Fitting a minibinder to adenylyl-sulfate kinase

This site on adenylyl-sulfate kinase, from Gammaproteobacteria, poses a mixed chemical problem. Arginines and lysines sit among acids, aromatic rings and exposed backbone, so a binder has to bury surface while finding partners for the polar groups it covers. Ours is a 63-residue helical minibinder. The structures here are modeled rather than measured, so read every effect on binding as a prediction.

Target sequence: MNPVTEGRIDPPRVIYITGIDGSGKSTVSEHLAARLREAGYEVDILWLRFNHVISKPLLGLCRVLGLTRYEVRDGIRVGYHDFYRSKIVSWLFIFSQYLDALRVRYLKLGPRLAGDGKVIILDRYVYDILIDVMTDTRINDLHRGRVGRAFKRLLPQGVVTILVNRDLERVLEVRPEGRVDDNFLRRYEFYKELAEDPSVNTIHNDSSLDSLLDAAEYVAGIRQ

Starting binder: GKEEEFKEKAKKMYDLEDTGPSLEDALEIIKLYYELDEIAKDSDVLKEAMEYVYYGTYPDFKF

Computed backbone of the complex, before any changes:
């Protein structure tokens, strides 16, 4: 606790919330933003989804060249990126995703880091990108080598990374399309592996909402 | 509004995937990706929908 006044908190500059879709990420991010704003901090929530600017030409081309497909299961059209079928496309995708991440780091995140007194909450950053890339390319150890280190170097100094973990069946209740999407299960396993990283602060959304939010506050330095 | 425009462009993109490979179709899909991102940038609902569009997954959009 900051000793200047009772009730003051001392949050990190950057809080990165990660986890599979359906884990409760947005609930955690909205709650932390509200608590920090109540404490007098200016909070930017930076959604880094859809950062496929450099990647978009490759993605569009892949859709007509037979490197994407879809299946209809239980009335649901489920799409897949079968980039693993081409080593060339896989590495072009990895490279273009790294360039898009680099663009985001220095053109979107960098300017916001220059401001004093702001807390930045990130969504869908380097770990999420790596998991998507590993899923679509089936290079399952990419995160353990030079590429993984290059992406991780884009994490800002002092970031507190929070992984929201949730039991698979609970996730599938919220995201039932995941039951028919083989890549959803692959992503879930990668997020389970991420939870083993000691630099990642895992919280669990498997009991009450209050316990989830209390854990999030504790990790973010908002609660004692 | 933007939700109607999003649905229309997403449907067009899905339909183009079925027409077989052509450079003209690839260029239109790329254009639609940029347009859909622009439409979705300030709406949490459309941002979530865009993840489905990104993979070619067609949820029954409820907006």
């Amino acid at each position: 606790m900051n000793p200047v006044t009772e009730g003051r908190i001392d949050p990190p500059r950057v809080i990165y919330i990660t986890g599979i879709d359906g884990s409760g990420k947005s609930t955690v991010s909205e709650h932390l933003a509200a608590r920090l704003r109540e404490a007098g901090y200016e909070v930017d929530i930076l959604w880094l989804r859809f950062n496929h600017v450099i990647s978009k030409p490759l993605l569009g081309l892949c859709r007509v060249l037979g490197l994407t497909r879809y299946e209809v299961r239980d009335g649901i059209r489920v799409g897949y990126h079968d980039f693993y079928r081409s080593k060339i496309v896989s590495w072009l995708f990895i490279f273009s995703q790294y360039l898009d991440a680099l663009r985001v780091r220095y053109l979107k995140l960098g300017p916001r880091l220059a401001g004093d007194g702001k807390v930045i909450i990130l969504d869908r950053y380097v770990y999420d990108i790596l998991i998507d890339v590993m899923t679509d390319t089936r290079i399952n150890d990419l995160h353990r080598g030079r590429v993984g280190r290059a992406f991780k170097r884009l994490l800002p100094q002092g970031v507190v990374t929070i992984l929201v973990n949730r039991d698979l069946e609970r996730v599938l209740e919220v995201r039932p399309e995941g039951r028919v999407d083989d890549n959803f299960l692959r992503r879930y396993e990668f997020y389970k592996e991420l939870a083993e990283d000691p630099s990642v602060n895992t919280i669990h959304n498997d009991s009450s909402l209050d316990s989830l939010l209390d854990a999030a506050e504790y990790v973010a330095g908002i609660r004692q | 509004g933007k939700e109607e425009e999003f649905k229309e462009k997403a449907k067009k993109m899905y339909d183009l995937e079925d027409t077989g490979p052509s450079l003209e179709d690839a260029l239109e899909i790329i254009k639609l990706y940029y347009e859909l991102d622009e439409i979705a940038k300030d709406s949490d609902v459309l941002k979530e929908a865009m993840e489905y569009v990104y993979y070619g997954t067609y949820p029954d959009f409820k907006f």

Each candidate mutates the parent sequence, meaning the best binder so far, and is compared with it.

Binder Tyr52 hydrogen-bonds to target Arg175 and Glu177, and binder Tyr55 to target Asp136 and Arg187. Is mutating tyrosine 52 to alanine and tyrosine 55 to phenylalanine harmful or helpful? Prediction: very harmful. No reliable binding pose emerges. Both hydroxyls are gone, which plausibly strands their charged partners.

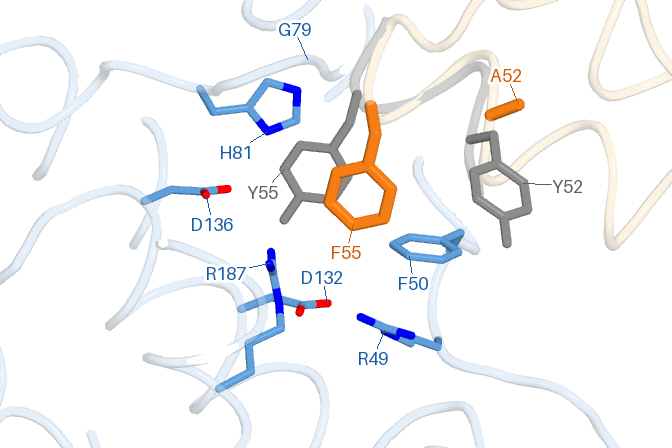
Tyrosine 55 to phenylalanine and tyrosine 52 to alanine near target Phe50, Asp136 and Arg187, with old side chains gray, new ones orange and target residues blue. These views use one predicted model apiece and draw its polar contacts as dashes; only those that persist from model to model count as bonds in the text.

Binder Ile30 rests on target Pro57 and Gly60, and binder Met50 on target Phe50. What is the net effect of isoleucine 30 to serine with methionine 50 to leucine? Prediction: a loss in binding. The serine hydrogen-bonds to the backbone of target Lys56, while the leucine finds no lasting partner. One polar bond probably cannot repay the lost nonpolar packing.

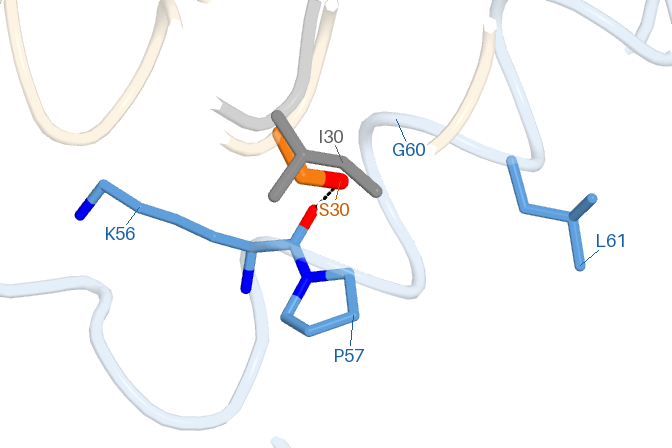
Isoleucine 30 to serine beside target Lys56, Pro57 and Gly60.

Binder Tyr33 covers target Lys56, Leu59, Gly60 and Arg63. The backbone of binder Val53 bonds to that arginine, and binder Tyr55 lies against target His81 and Asp136. How would you describe the impact of tyrosine 33 to glycine, valine 53 to glutamate and tyrosine 55 to aspartate? Prediction: negative. The glutamate pairs with target Lys56 and the aspartate makes a backbone bond to target Gly79, but losing two rings likely costs more.

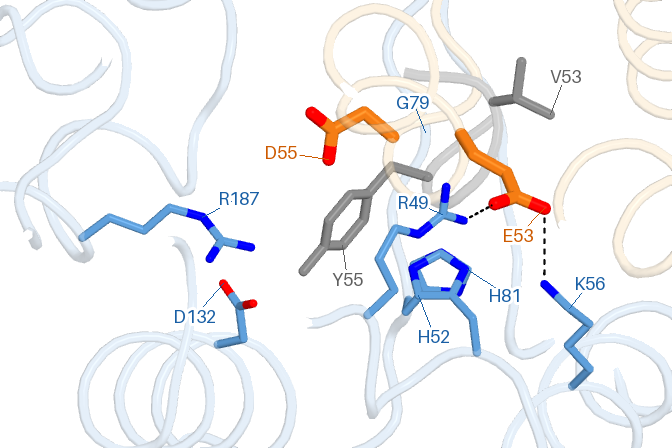
Tyrosine 55 to aspartate and valine 53 to glutamate near target Lys56, Gly79 and His81.

Binder Tyr14 leans on target Arg77, while binder Tyr34 touches target Lys56 and bonds to the backbone of target Val53. With tyrosine 14 to histidine and tyrosine 34 to histidine, how would the binder fare? Prediction: far worse than the parent sequence. The model cannot place it with confidence, perhaps because histidine offers less surface and a shorter reach.

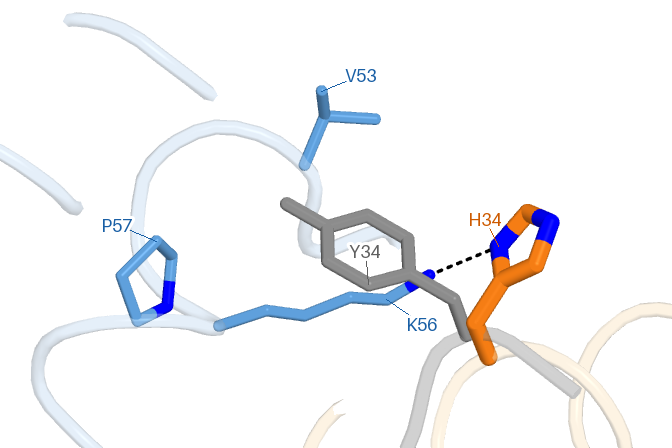
Tyrosine 34 to histidine beside target Val53, Lys56 and Pro57.

Binder Met50 touches target Phe50, and binder Tyr52 lies on target Glu177. Does methionine 50 to phenylalanine with tyrosine 52 to asparagine outperform the parent sequence? Prediction: no, it badly underperforms, with no dependable pose. Both candidates lacking Tyr52 behave this way, suggesting that it matters, though each carries a second mutation.

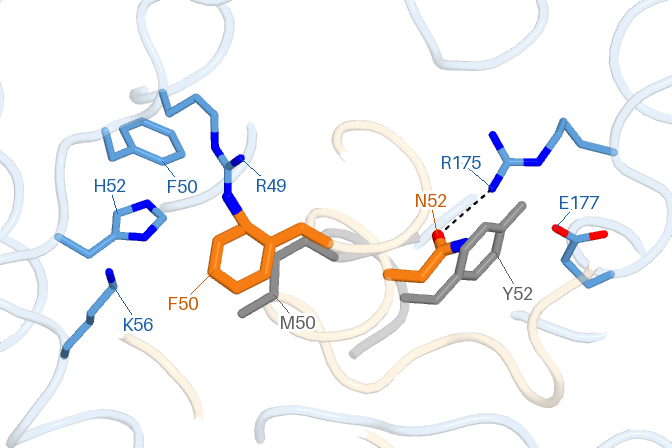
Tyrosine 52 to asparagine and methionine 50 to phenylalanine near target Phe50, Arg175 and Glu177.

Binder Tyr33 hydrogen-bonds to target Arg63. Binder Glu51 forms salt bridges with target Arg49 and Arg124 but sits close to target Asp21. Do tyrosine 33 to tryptophan and glutamate 51 to glycine improve binding? Prediction: yes, binding goes up, and this becomes the parent sequence. Tryptophan covers the same four target residues without the hydrogen bond, and glycine only grazes target Phe50. The broader ring, relief of acid-acid repulsion, or both may be responsible.

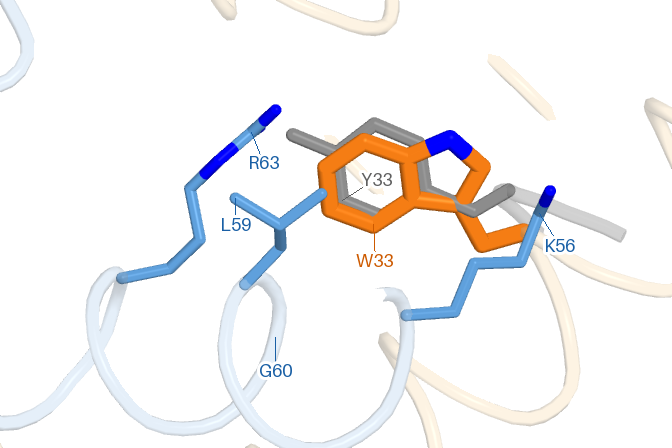
Tyrosine 33 to tryptophan against target Lys56, Leu59, Gly60 and Arg63.

Binder Asp44 and Lys47 just brush target Trp47 and Phe50, respectively. Is aspartate 44 to asparagine with lysine 47 to tyrosine harmful or helpful? Prediction: very harmful. The tyrosine meets target Trp47 and bonds to the Phe50 backbone, but the asparagine has no stable contact. The binder shifts and its Glu17 loses a salt bridge to target Arg63, so a local gain may be disturbing the wider fit.

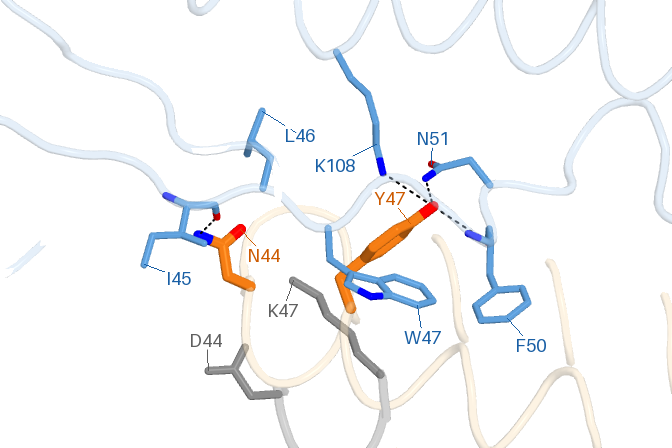
Lysine 47 to tyrosine and aspartate 44 to asparagine near target Trp47, Phe50 and Asn51.

Binder Ile30 sits on target Pro57 and Gly60, and binder Tyr34 on target Val53 and Lys56. What is the net effect of isoleucine 30 to valine with tyrosine 34 to arginine? Prediction: a loss in binding. Both new residues touch only target Lys56, and the bond to the Val53 backbone disappears. Putting arginine beside a lysine may add to the cost.

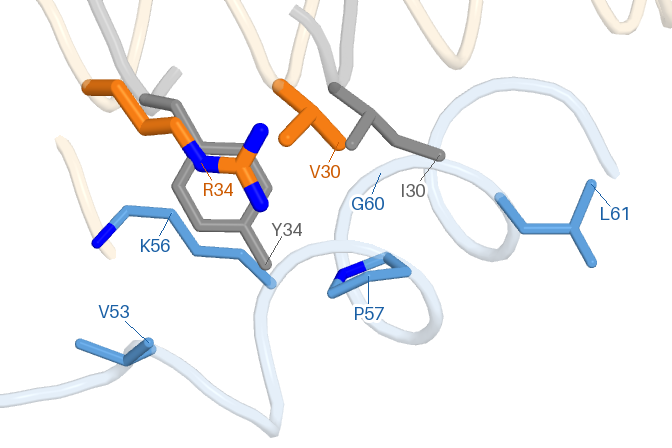
Isoleucine 30 to valine and tyrosine 34 to arginine near target Val53, Lys56 and Pro57.

Binder Met13 makes glancing contact with target Arg63, as does the binder's loop residue Pro21 with target Val64. What impact do methionine 13 to valine and proline 21 to arginine have? Prediction: positive, and both join the parent sequence. The valine has no regular partner, but the arginine lies along target Arg63 and hydrogen-bonds to its backbone and to target Thr68. A long donor reaching exposed carbonyls is the likelier explanation.

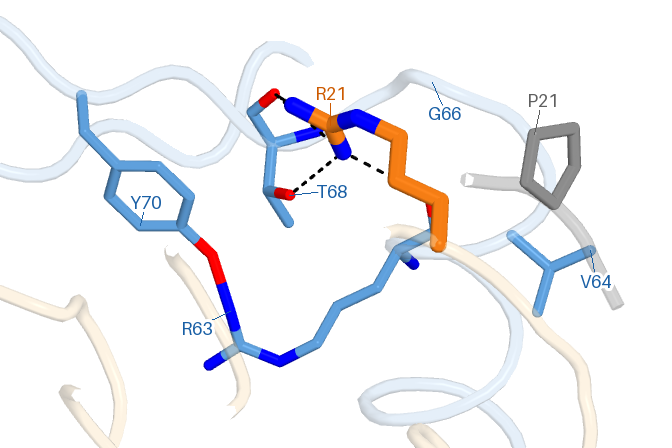
Proline 21 to arginine near target Arg63, Val64 and Thr68.

Binder Glu17 pairs with target Arg63 and Arg77, binder Asp37 pairs with target Lys56, and binder Thr57 bonds to the backbone of target Gly79. How would the binder fare with glutamate 17 to arginine, aspartate 37 to asparagine and threonine 57 to valine? Prediction: far worse. The arginine finds backbone partners and the valine moves to target Glu177, but the original salt bridges and hydroxyl bond vanish. This basic patch probably needs acids opposite it.

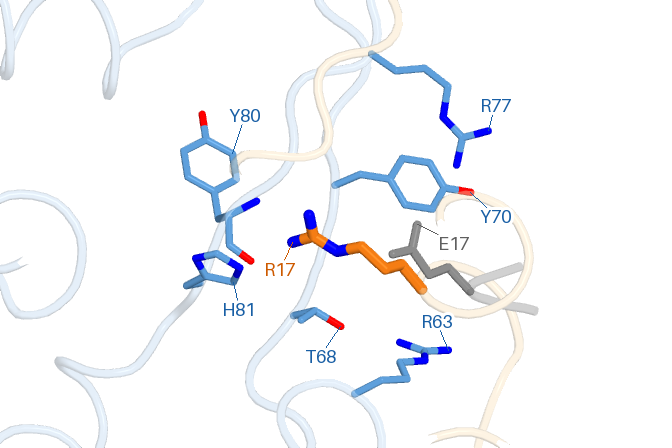
Glutamate 17 to arginine near target Arg63, Arg77 and Tyr80.

Binder Arg21 bonds to target Arg63 and Thr68, binder Ile30 touches target Lys56 and Gly60, and binder Tyr54 nestles among target Phe50, His52, Lys56 and Leu59. Does arginine 21 to tryptophan with isoleucine 30 to tryptophan and tyrosine 54 to aspartate outperform the parent sequence? Prediction: no, it falls far behind. The tryptophans each touch one residue. The aspartate pairs with target Lys56 but leaves Phe50 and Leu59, suggesting that charge is a poor substitute for this ring.

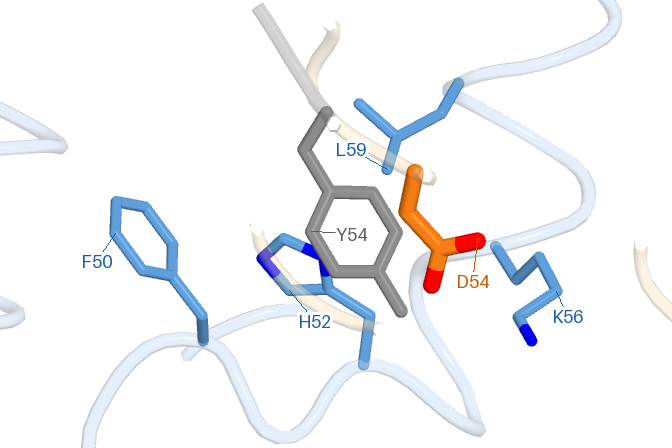
Tyrosine 54 to aspartate among target Phe50, His52, Lys56 and Leu59.

Binder Arg21 and Ile30 have those same partners, and binder Gly51 skims target Phe50. Do arginine 21 to isoleucine, isoleucine 30 to valine and glycine 51 to proline improve binding? Prediction: no, it stays about the same, so the parent sequence stands. Isoleucine contacts target Arg63 and Val64, valine keeps Lys56, and proline settles against Trp47 and Phe50. New packing may offset the lost hydrogen bonds.

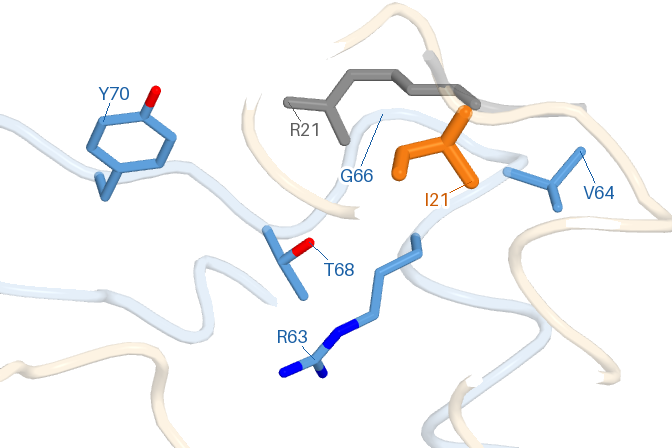
Arginine 21 to isoleucine near target Arg63, Val64 and Thr68.

Binder Lys7 has no consistent target contact, and binder Tyr58 bonds backbone to backbone with target Arg77. Is lysine 7 to isoleucine with tyrosine 58 to lysine harmful or helpful? Prediction: roughly neutral, and neither is kept. The isoleucine stays off the interface and the lysine preserves the backbone bond, which presumably depends little on the side chain.

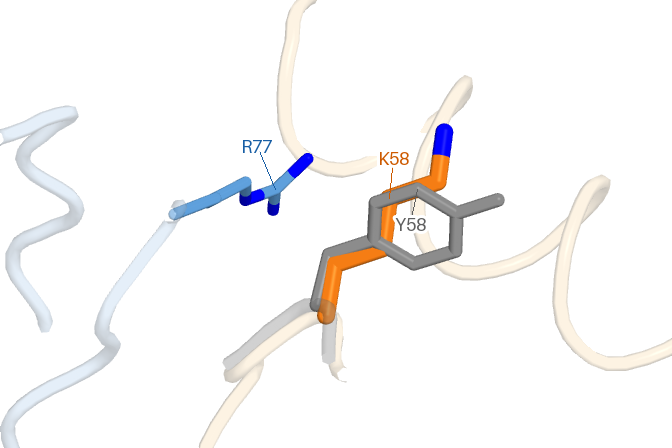
Tyrosine 58 to lysine beside target Arg77.

Binder Asp18 forms a salt bridge with target Arg77, and binder Trp33 spans the target helix from Lys56 to Arg63. What is the net effect of aspartate 18 to tyrosine with tryptophan 33 to tyrosine? Prediction: a loss in binding. Binder Tyr18 bonds to target Tyr70 and Arg77, and binder Tyr33 to target Arg63. However, the salt bridge goes and binder Arg21 lets go of target Thr68, which may outweigh those gains.

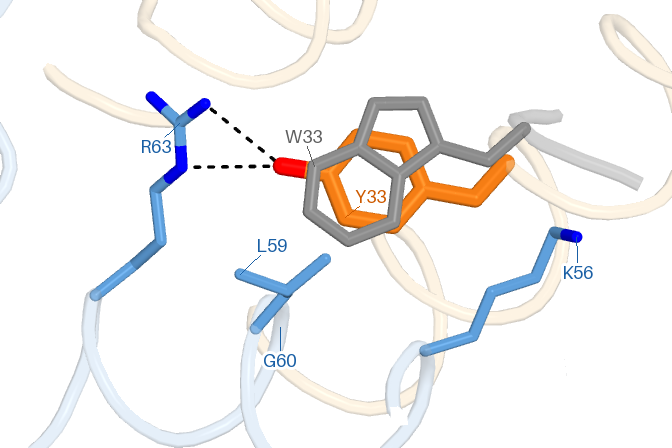
Tryptophan 33 to tyrosine against target Lys56, Leu59, Gly60 and Arg63.

Binder Ser22 lightly touches target Val64, and binder Lys47 now rests on target Trp47. What impact do serine 22 to tryptophan and lysine 47 to phenylalanine have? Prediction: strongly negative. The phenylalanine contacts target Trp47, Phe50 and Asn51, while the tryptophan gains nothing. Neighboring binder Arg21 loses its hold on target Arg63, so bulk may be upsetting that loop.

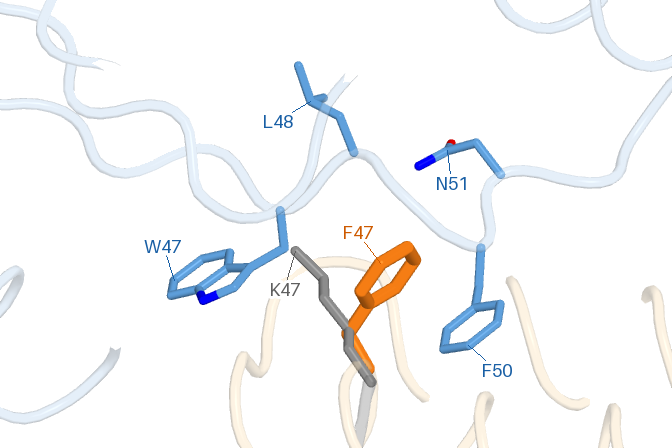
Lysine 47 to phenylalanine near target Trp47, Phe50 and Asn51.

Binder Asp25 has no steady partner, binder Lys47 meets target Trp47, and binder Tyr58 holds the backbone of target Arg77. How would the binder fare with aspartate 25 to asparagine, lysine 47 to tyrosine and tyrosine 58 to lysine? Prediction: better, and all three enter the parent sequence. Contacts at binder positions 25 and 58 are unchanged. The tyrosine lies against target Trp47 and Phe50 and bonds to their backbones and that of Arg49, making it the likeliest contributor. Its earlier poor showing came with a different parent sequence and without binder Asp44.

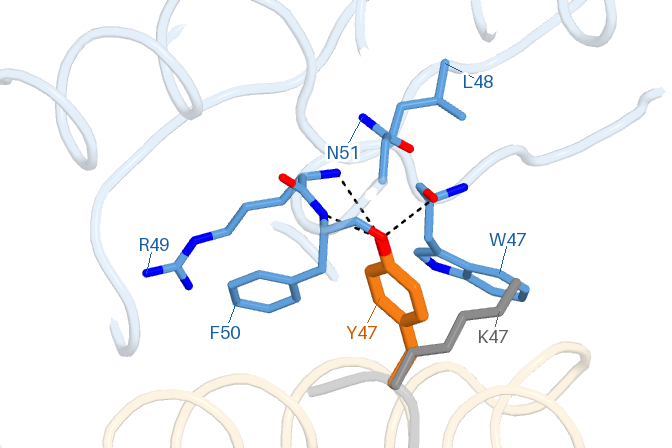
Lysine 47 to tyrosine near target Trp47, Arg49 and Phe50.

Binder Trp33 still covers four target residues. Binder Asp44 now hydrogen-bonds to target Ser26 and Trp47, despite the nearby target acids Glu30 and Asp123. Does tryptophan 33 to leucine with aspartate 44 to asparagine outperform the parent sequence? Prediction: no, it underperforms. Leucine reaches only target Lys56, and asparagine touches target Trp47 without either hydrogen bond. Either loss could account for the drop.

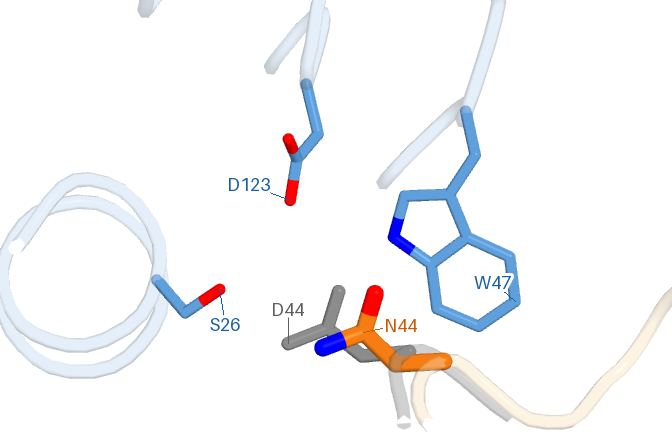
Aspartate 44 to asparagine near target Ser26, Trp47 and Asp123.

The best design is therefore the candidate that adds Asn25, Tyr47 and Lys58 to the earlier Trp33, Gly51, Val13 and Arg21. Its interface is modeled with confidence, and it is predicted to bind far better than the starting binder.

Final binder: GKEEEFKEKAKKVYDLEDTGRSLENALEIIKLWYELDEIAKDSDVLYEAMGYVYYGTKPDFKF

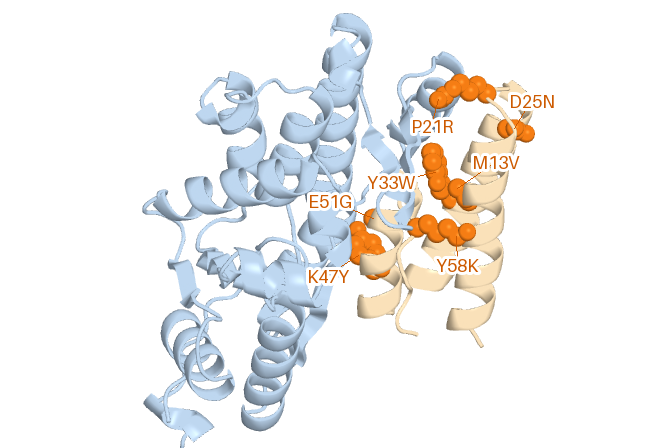
The final complex, with the target pale blue, the binder pale orange and side chains that differ from the start as orange spheres.

What does this target want? Mutations came in groups, so preferences at single positions remain inferences. The predictions favor a broad ring at binder position 33, over the target helix from Lys56 to Arg63, with a nonpolar side chain at 30. They favor binder tyrosines that combine packing with hydrogen bonding: Tyr47 and Tyr54 by target Phe50, Tyr52 at target Glu177, and Tyr55 at target Asp136 and Arg187. Binder Tyr14 and Tyr34 also look worth keeping.

Acids at binder positions 17, 18 and 37 suit target Arg63, Arg77 and Lys56, and aspartate is favored over asparagine at 44. Binder Arg21 reaches useful backbone partners, although isoleucine is tolerated alongside other changes. Binder position 51 accepts glycine or proline, and 58 works mainly through its backbone. The predictions advise against shrinking the interface rings, removing the acids that face the basic patch, or placing tryptophan in the binder loop at 21 or 22.